Biochemist: The target is the bacteriophage SP-beta YorD domain-containing protein from Levilactobacillus.

Target sequence: MAKTVPVYVSVNADNNTITEQPAVEAADGLIEMWVTPVMQEYIIRNWNKYLVVDGIFKRTVDTLPDLSTDYLIHQNEVLQGQLQASASDLKQAKQDAANALAENKELKSANELTQQGLMEAVDYLSSQLTPASTTTGTDSTATSSAAPASSAASES

Starting minibinder: SRKIALRSLINALNFYLDNSDFSSISVEELRLVLEIFFSWVEESFDVVFDDKEEIIEELLEEFEEARDEGDVELFKEAAEEILLERND

Folding the sequences together gives this model.
Amino acid sequence: MAKTVPVYVSVNADNNTITEQPAVEAADGLIEMWVTPVMQEYIIRNWNKYLVVDGIFKRTVDTLPDLSTDYLIHQNEVLQGQLQASASDLKQAKQDAANALAENKELKSANELTQQGLMEAVDYLSSQLTPASTTTGTDSTATSSAAPASSAASES
Amino acid sequence: SRKIALRSLINALNFYLDNSDFSSISVEELRLVLEIFFSWVEESFDVVFDDKEEIIEELLEEFEEARDEGDVELFKEAAEEILLERND
Repeated sequence: MAKTVPVYVSVNADNNTITEQPAVEAADGLIEMWVTPVMQEYIIRNWNKYLVVDGIFKRTVDTLPDLSTDYLIHQNEVLQGQLQASASDLKQAKQDAANALAENKELKSANELTQQGLMEAVDYLSSQLTPASTTTGTDSTATSSAAPASSAASES
Repeated sequence: SRKIALRSLINALNFYLDNSDFSSISVEELRLVLEIFFSWVEESFDVVFDDKEEIIEELLEEFEEARDEGDVELFKEAAEEILLERND
């Protein structure tokens, strides 16, 4: 669920600067602005870097003041989570359909593998190539005696 | 109301842009962000923007132009104009 939170800002009308640290409670003379919780926290900490024009925060000079990489990664993760939660109605249906298709494909592949692989294993175990081919010294089995007499594997 | 919702959307968008590498944002990424911000303000302020898909496409066109110029402030100004004009 997306939530807006308020910030209450004292603005100098002559130059649009913020005159004091913004508050989370209304008071006379403060401009009410609705923002995300992440932005609220950032604005309260970094208010001196913003002007307010017509209810919009405008950054003054520095482009990337003091956000840490960890903060930006966390903000991005929160926004991505809210993105899935907030816009999910139609996109959920698409994702559910994609997941169902992937599951059907996996089930189909697993069914095919189960049928083929188990039958190959059973046939291999049941088949009896014990005549001499395992003991013949041709190095076709370099190896041998290996009663593995034929693998269920493809020829490799 | 719609005016407050649009200003909240602009503030969220500007904050996202200021904390992103503008030249690295893809059109698909920004479309998704805009859809989220519209859903966010629609739910928070109990409003509906019937033309939001049109607005998003217009914003994406301005975004591509501003990204080609490397000028995030150009996009912010265009987005504000597009969003506030539709409110008024």

Structural biologist: All structures and binding outcomes here are predicted from modelled interfaces, not measured.

Biochemist: Binder V27, in helix 2, makes no lasting target contact. Following V27E, how does the design compare with the start?

Structural biologist: It is predicted to bind better and becomes the current lead. The glutamate doesn't engage the target either, so contacts don't explain the gain.

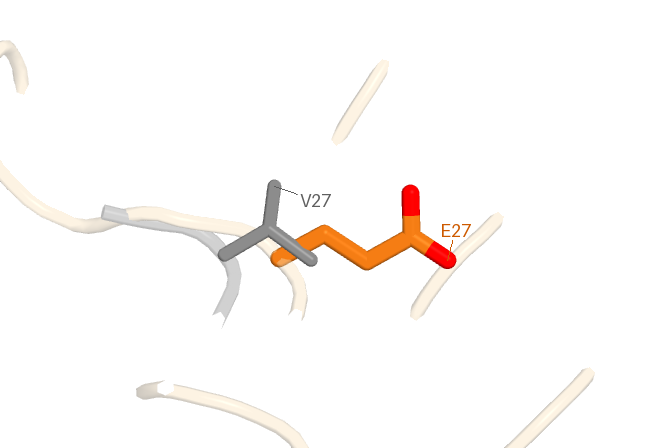
Binder substitution V27E, old side chain gray and new orange; target residues, blue in other close-ups, are too distant to draw. The close-ups each come from a single predicted structure, whose polar contacts are dashed; the text follows the consensus of the predictions, so the two can differ.

Biochemist: Binder N11, in helix 1, rests against target M39 and hydrogen-bonds to the backbone of G55 and F57. Where does N11Y land relative to the current lead?

Structural biologist: Far below it in predicted binding, with no reliable bound arrangement. Tyrosine is probably too bulky for a spot where a short amide pairs with the target's backbone.

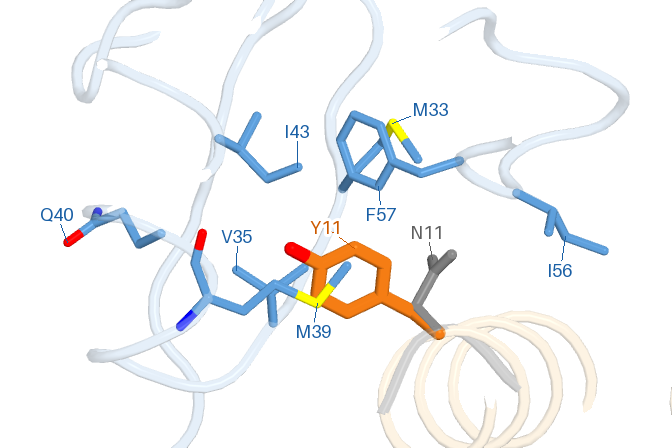
N11Y overlaid on the earlier pose, near target M39, I56 and F57.

Biochemist: Binder S44, in helix 2, touches target T4, while binder E73, in helix 4, has no consistent partner. Is S44N with E73Q predicted to be the better binder?

Structural biologist: No, predicted worse. N44 still touches target T4 and hydrogen-bonds to its backbone, so the contacts give no clear reason, and either substitution could be responsible.

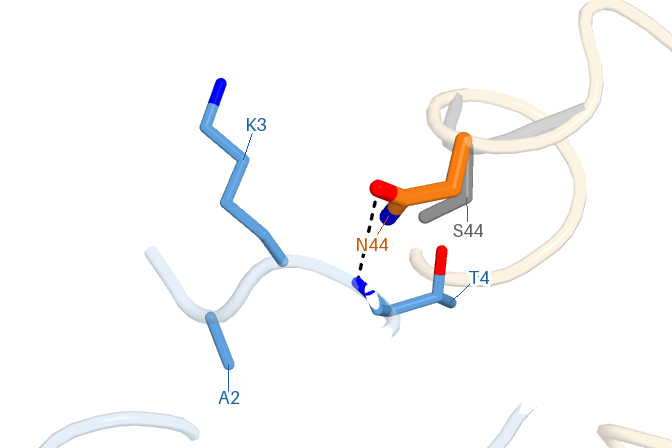
S44N beside target A2, K3 and T4.

Biochemist: Binder E43, in helix 2, lacks a lasting contact; binder E80, in helix 4, lies against target I56 and salt-bridges to K58. True or false: E43G with E80D binds less tightly than the current lead.

Structural biologist: True, it is expected to bind less tightly. The shorter D80 keeps the salt bridge but loses target I56. That may matter, as may glycine's tendency to loosen a helix.

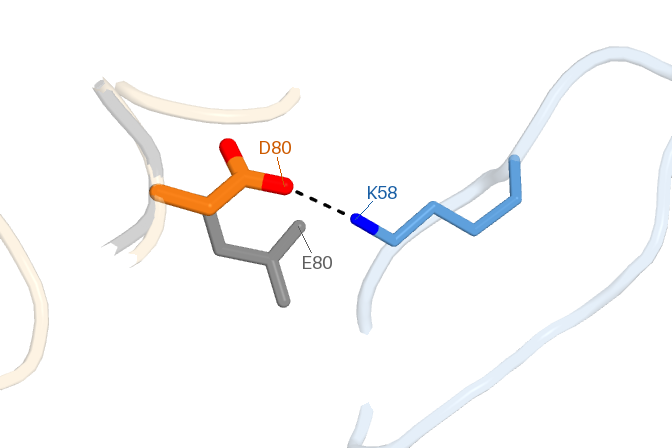
E80D beside target K58.

Biochemist: Binder R7, in helix 1, touches target D54 and I56, with a salt bridge and backbone hydrogen bond to D54. Binder S44 meets target T4. If the current lead acquires R7K and S44T, which way would binding move?

Structural biologist: Downward, the prediction says. K7 holds target D54 but loses I56, while T44 hydrogen-bonds to target T4 and touches W34. Binder W40 and F45 lose target V35 and T4, respectively. Lost packing may outweigh the gains.

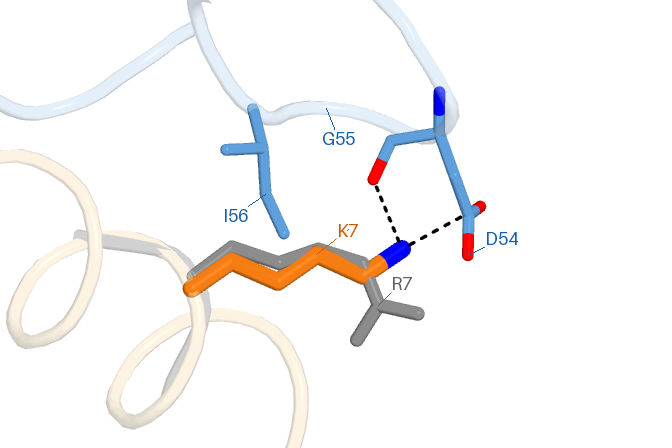
R7K with target D54, G55 and I56.

Biochemist: Binder N14, in helix 1, grazes target I56 and F57, and binder E80 pairs with target K58. Does N14Q with E80R strengthen binding?

Structural biologist: No, predicted binding gets much weaker. Q14 hydrogen-bonds to the backbone of target F57, but R80 puts a positive charge beside target K58. Repulsion is the likely cause, though the substitutions aren't separated.

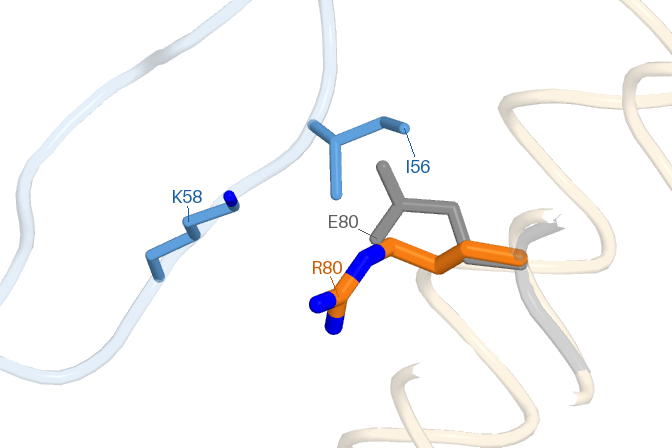
E80R with target I56 and K58.

Biochemist: Binder N11 bonds to the target's backbone, and binder F45, in helix 2, leans on target T4 and W34. Following N11Q and F45Q, how does binding compare?

Structural biologist: It is predicted to be far worse, and no convincing complex emerges. Glutamine's extra methylene may misplace the amide at 11, and losing the ring at 45 may cost hydrophobic packing.

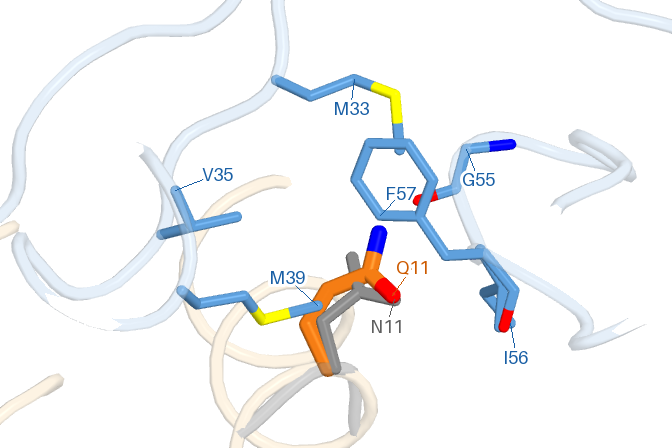
N11Q overlaid on the earlier pose, near target M39, G55 and F57.

Biochemist: Binder R7 and E80 salt-bridge to target D54 and K58, respectively, and both touch I56. Where does R7M with E80L land?

Structural biologist: Below the current lead, as modelled. M7 lies against target G55 and I56, while L80 only brushes I56. Binder N11 gains contact with target I56, and binder D18 a backbone hydrogen bond with target R59, but these apparently cannot replace the salt bridges.

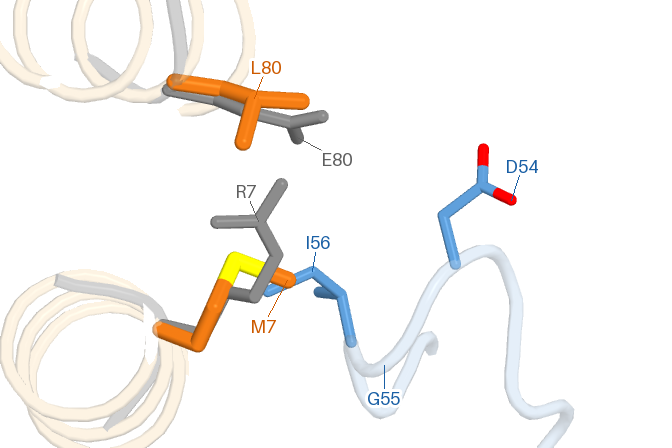
R7M and E80L, with target D54, G55 and I56.

Biochemist: In helix 1, binder S8 hydrogen-bonds to the target's backbone at W34, as binder N11 does at G55 and F57. Is S8E with N11F predicted to be the better binder?

Structural biologist: No, predicted far worse, with no dependable placement on the target. Phenylalanine cannot reproduce asparagine's hydrogen bonds, and glutamate may be too long to replace serine.

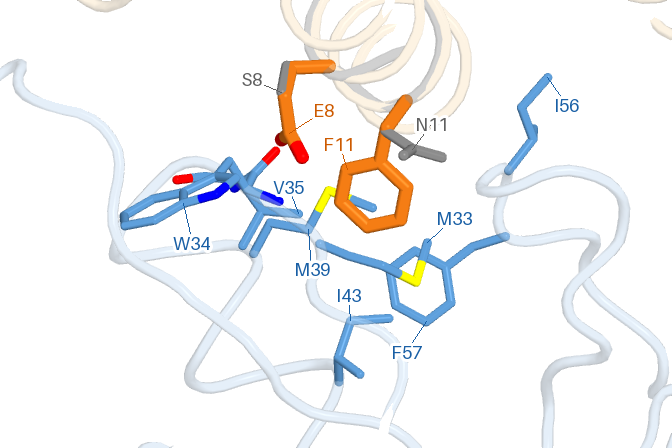
N11F and S8E overlaid on the earlier pose, near target W34, M39 and F57.

Biochemist: Binder S44 sits against target T4. True or false: S44K alone binds less tightly than the current lead.

Structural biologist: True, its computed binding is weaker. K44 touches target T4 and W34, and binder W40 adds contacts with target A2 and T4, while binder F45 loses T4. Every design enlarging residue 44 falls behind, so perhaps a small side chain fits best.

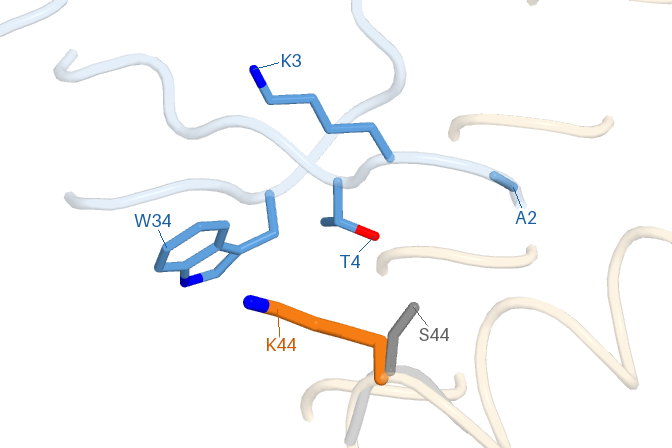
S44K with target A2, K3, T4 and W34.

Biochemist: In helix 1, binder I4 touches target W34, and binder F15 nestles against target helix residues V38, M39 and Y42. If the current lead acquires I4G and F15M, which way would binding move?

Structural biologist: Sharply downward, by prediction. G4 loses target W34, M15 keeps target M39 and Y42 but not V38, and binder S44 slips off target T4. Reduced hydrophobic coverage from either substitution is a plausible cause.

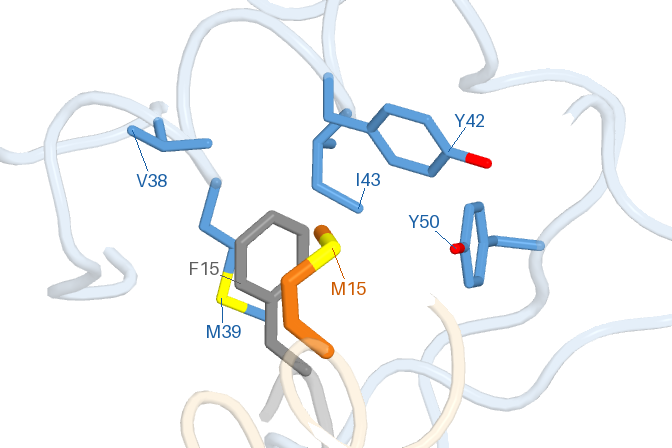
F15M with target V38, M39 and Y42.

Biochemist: Binder A12, in helix 1, and E35, in helix 2, have no persistent target contacts. Does A12M with E35R strengthen binding?

Structural biologist: Yes, predicted binding strengthens, and both join V27E in the current lead. M12 reaches target T4 and T36, while R35 finds no partner. Binder S8 gains packing against target W34, and binder S44 a hydrogen bond to target T4. Binder W40 trades target T4 and V35 for K3, and binder F45 loses T4. Methionine may fill space that alanine leaves empty, but the credit belongs to the pair.

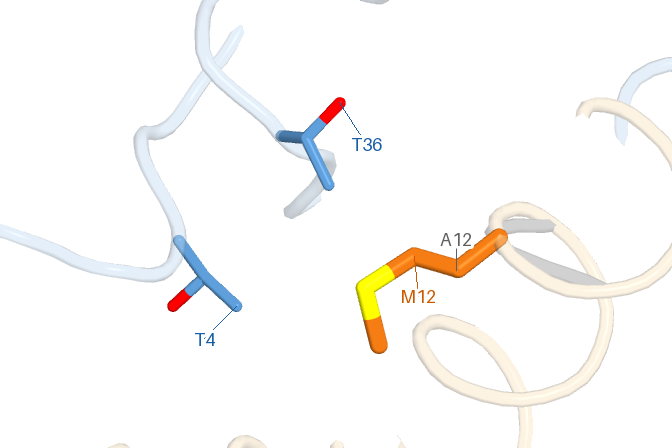
A12M with target T4 and T36.

Biochemist: Binder I4 still meets target W34, and binder R7 target D54 and I56. Following I4N and R7M, how does the design compare with the current lead?

Structural biologist: It is predicted to bind worse. N4 lets go of target W34, and M7 touches only target G55. Binder N11 and D18 gain packing against target F57 and L64, respectively, probably too little to offset the lost salt bridge and hydrophobic contact.

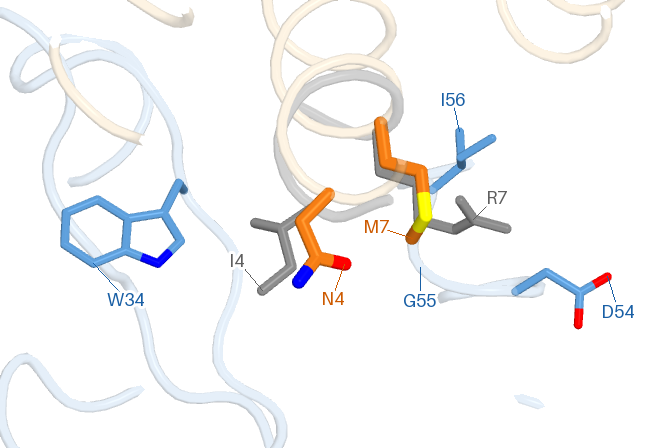
R7M and I4N, with target W34, D54, G55 and I56.

Biochemist: Binder N19, in helix 1, touches target L67; binder W40, in helix 2, contacts target K3, T36, V78 and Q82. Where does N19H with W40I land?

Structural biologist: Above the current lead in predicted binding, so both carry forward. H19 spans target Y42, L64 and L67, while I40 keeps only target K3. Binder D18 settles against target R59 and L64, and binder M12 loses target T4. Histidine's ring may cover that largely hydrophobic patch better, though shedding the bulky tryptophan could also help.

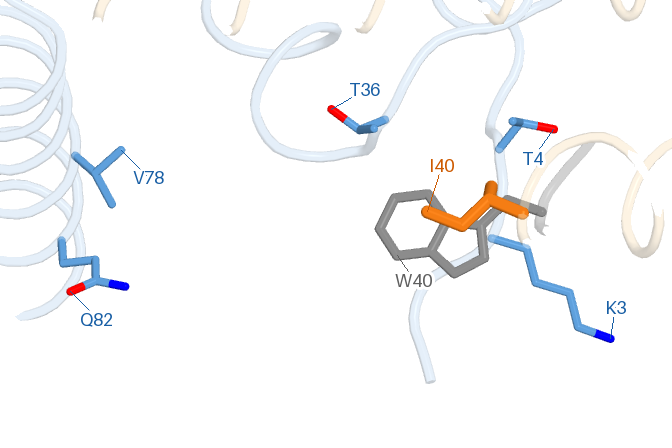
W40I with target K3, T4, T36, V78 and Q82.

Biochemist: Binder V72, in helix 4, just brushes target R59. Is V72I predicted to be the better binder?

Structural biologist: No, predicted comparable, so the current lead stays. I72 also only skims target R59, and binder I4 loses contact with target W34. An extra methyl probably matters little at this edge.

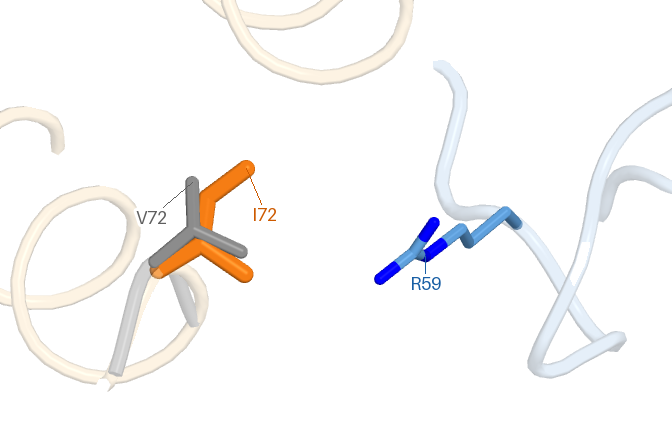
V72I beside target R59.

Biochemist: Which design is best overall?

Structural biologist: The one carrying V27E, A12M, E35R, N19H and W40I. It is predicted to bind far better than the start, with a confidently modelled interface.

Its sequence: SRKIALRSLINMLNFYLDHSDFSSISEEELRLVLRIFFSIVEESFDVVFDDKEEIIEELLEEFEEARDEGDVELFKEAAEEILLERND

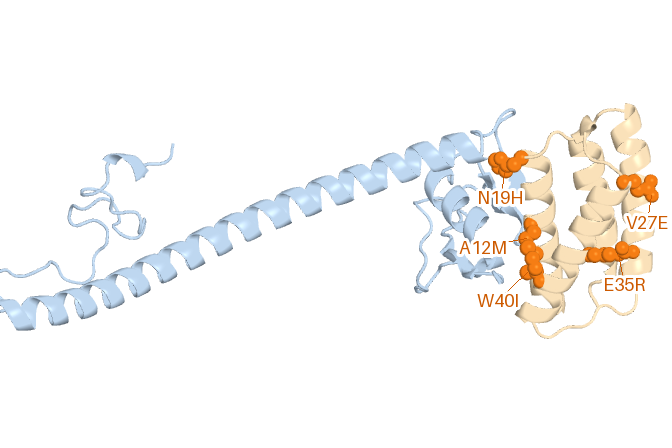
The final complex, target pale blue and binder pale orange, with side chains that differ from the start as orange spheres.

Biochemist: What does this target want from a binder?

Structural biologist: The predictions favor an interface carried mainly by helix 1. Short polar side chains, binder S8 and N11, bond to the target's backbone at W34, G55 and F57. Around them, hydrophobic binder I4, I10, M12 and F15 cover target W34, I56, T36 and the helix around M39, respectively, while the ring of binder H19 reaches target Y42, L64 and L67.

They also favor complementary charges: binder R7 opposite target D54, binder D18 and E73 opposite target R59, and binder E80 opposite target K58. On helix 2, a small S44 suits target T4, and aromatic F45 suits target W34.

The clearest thing to avoid is a larger residue at binder position 11. Designs that enlarge S44, replace R7 or E80, or strip packing from I4 and F15 also lose predicted binding, although most of that evidence comes from paired substitutions.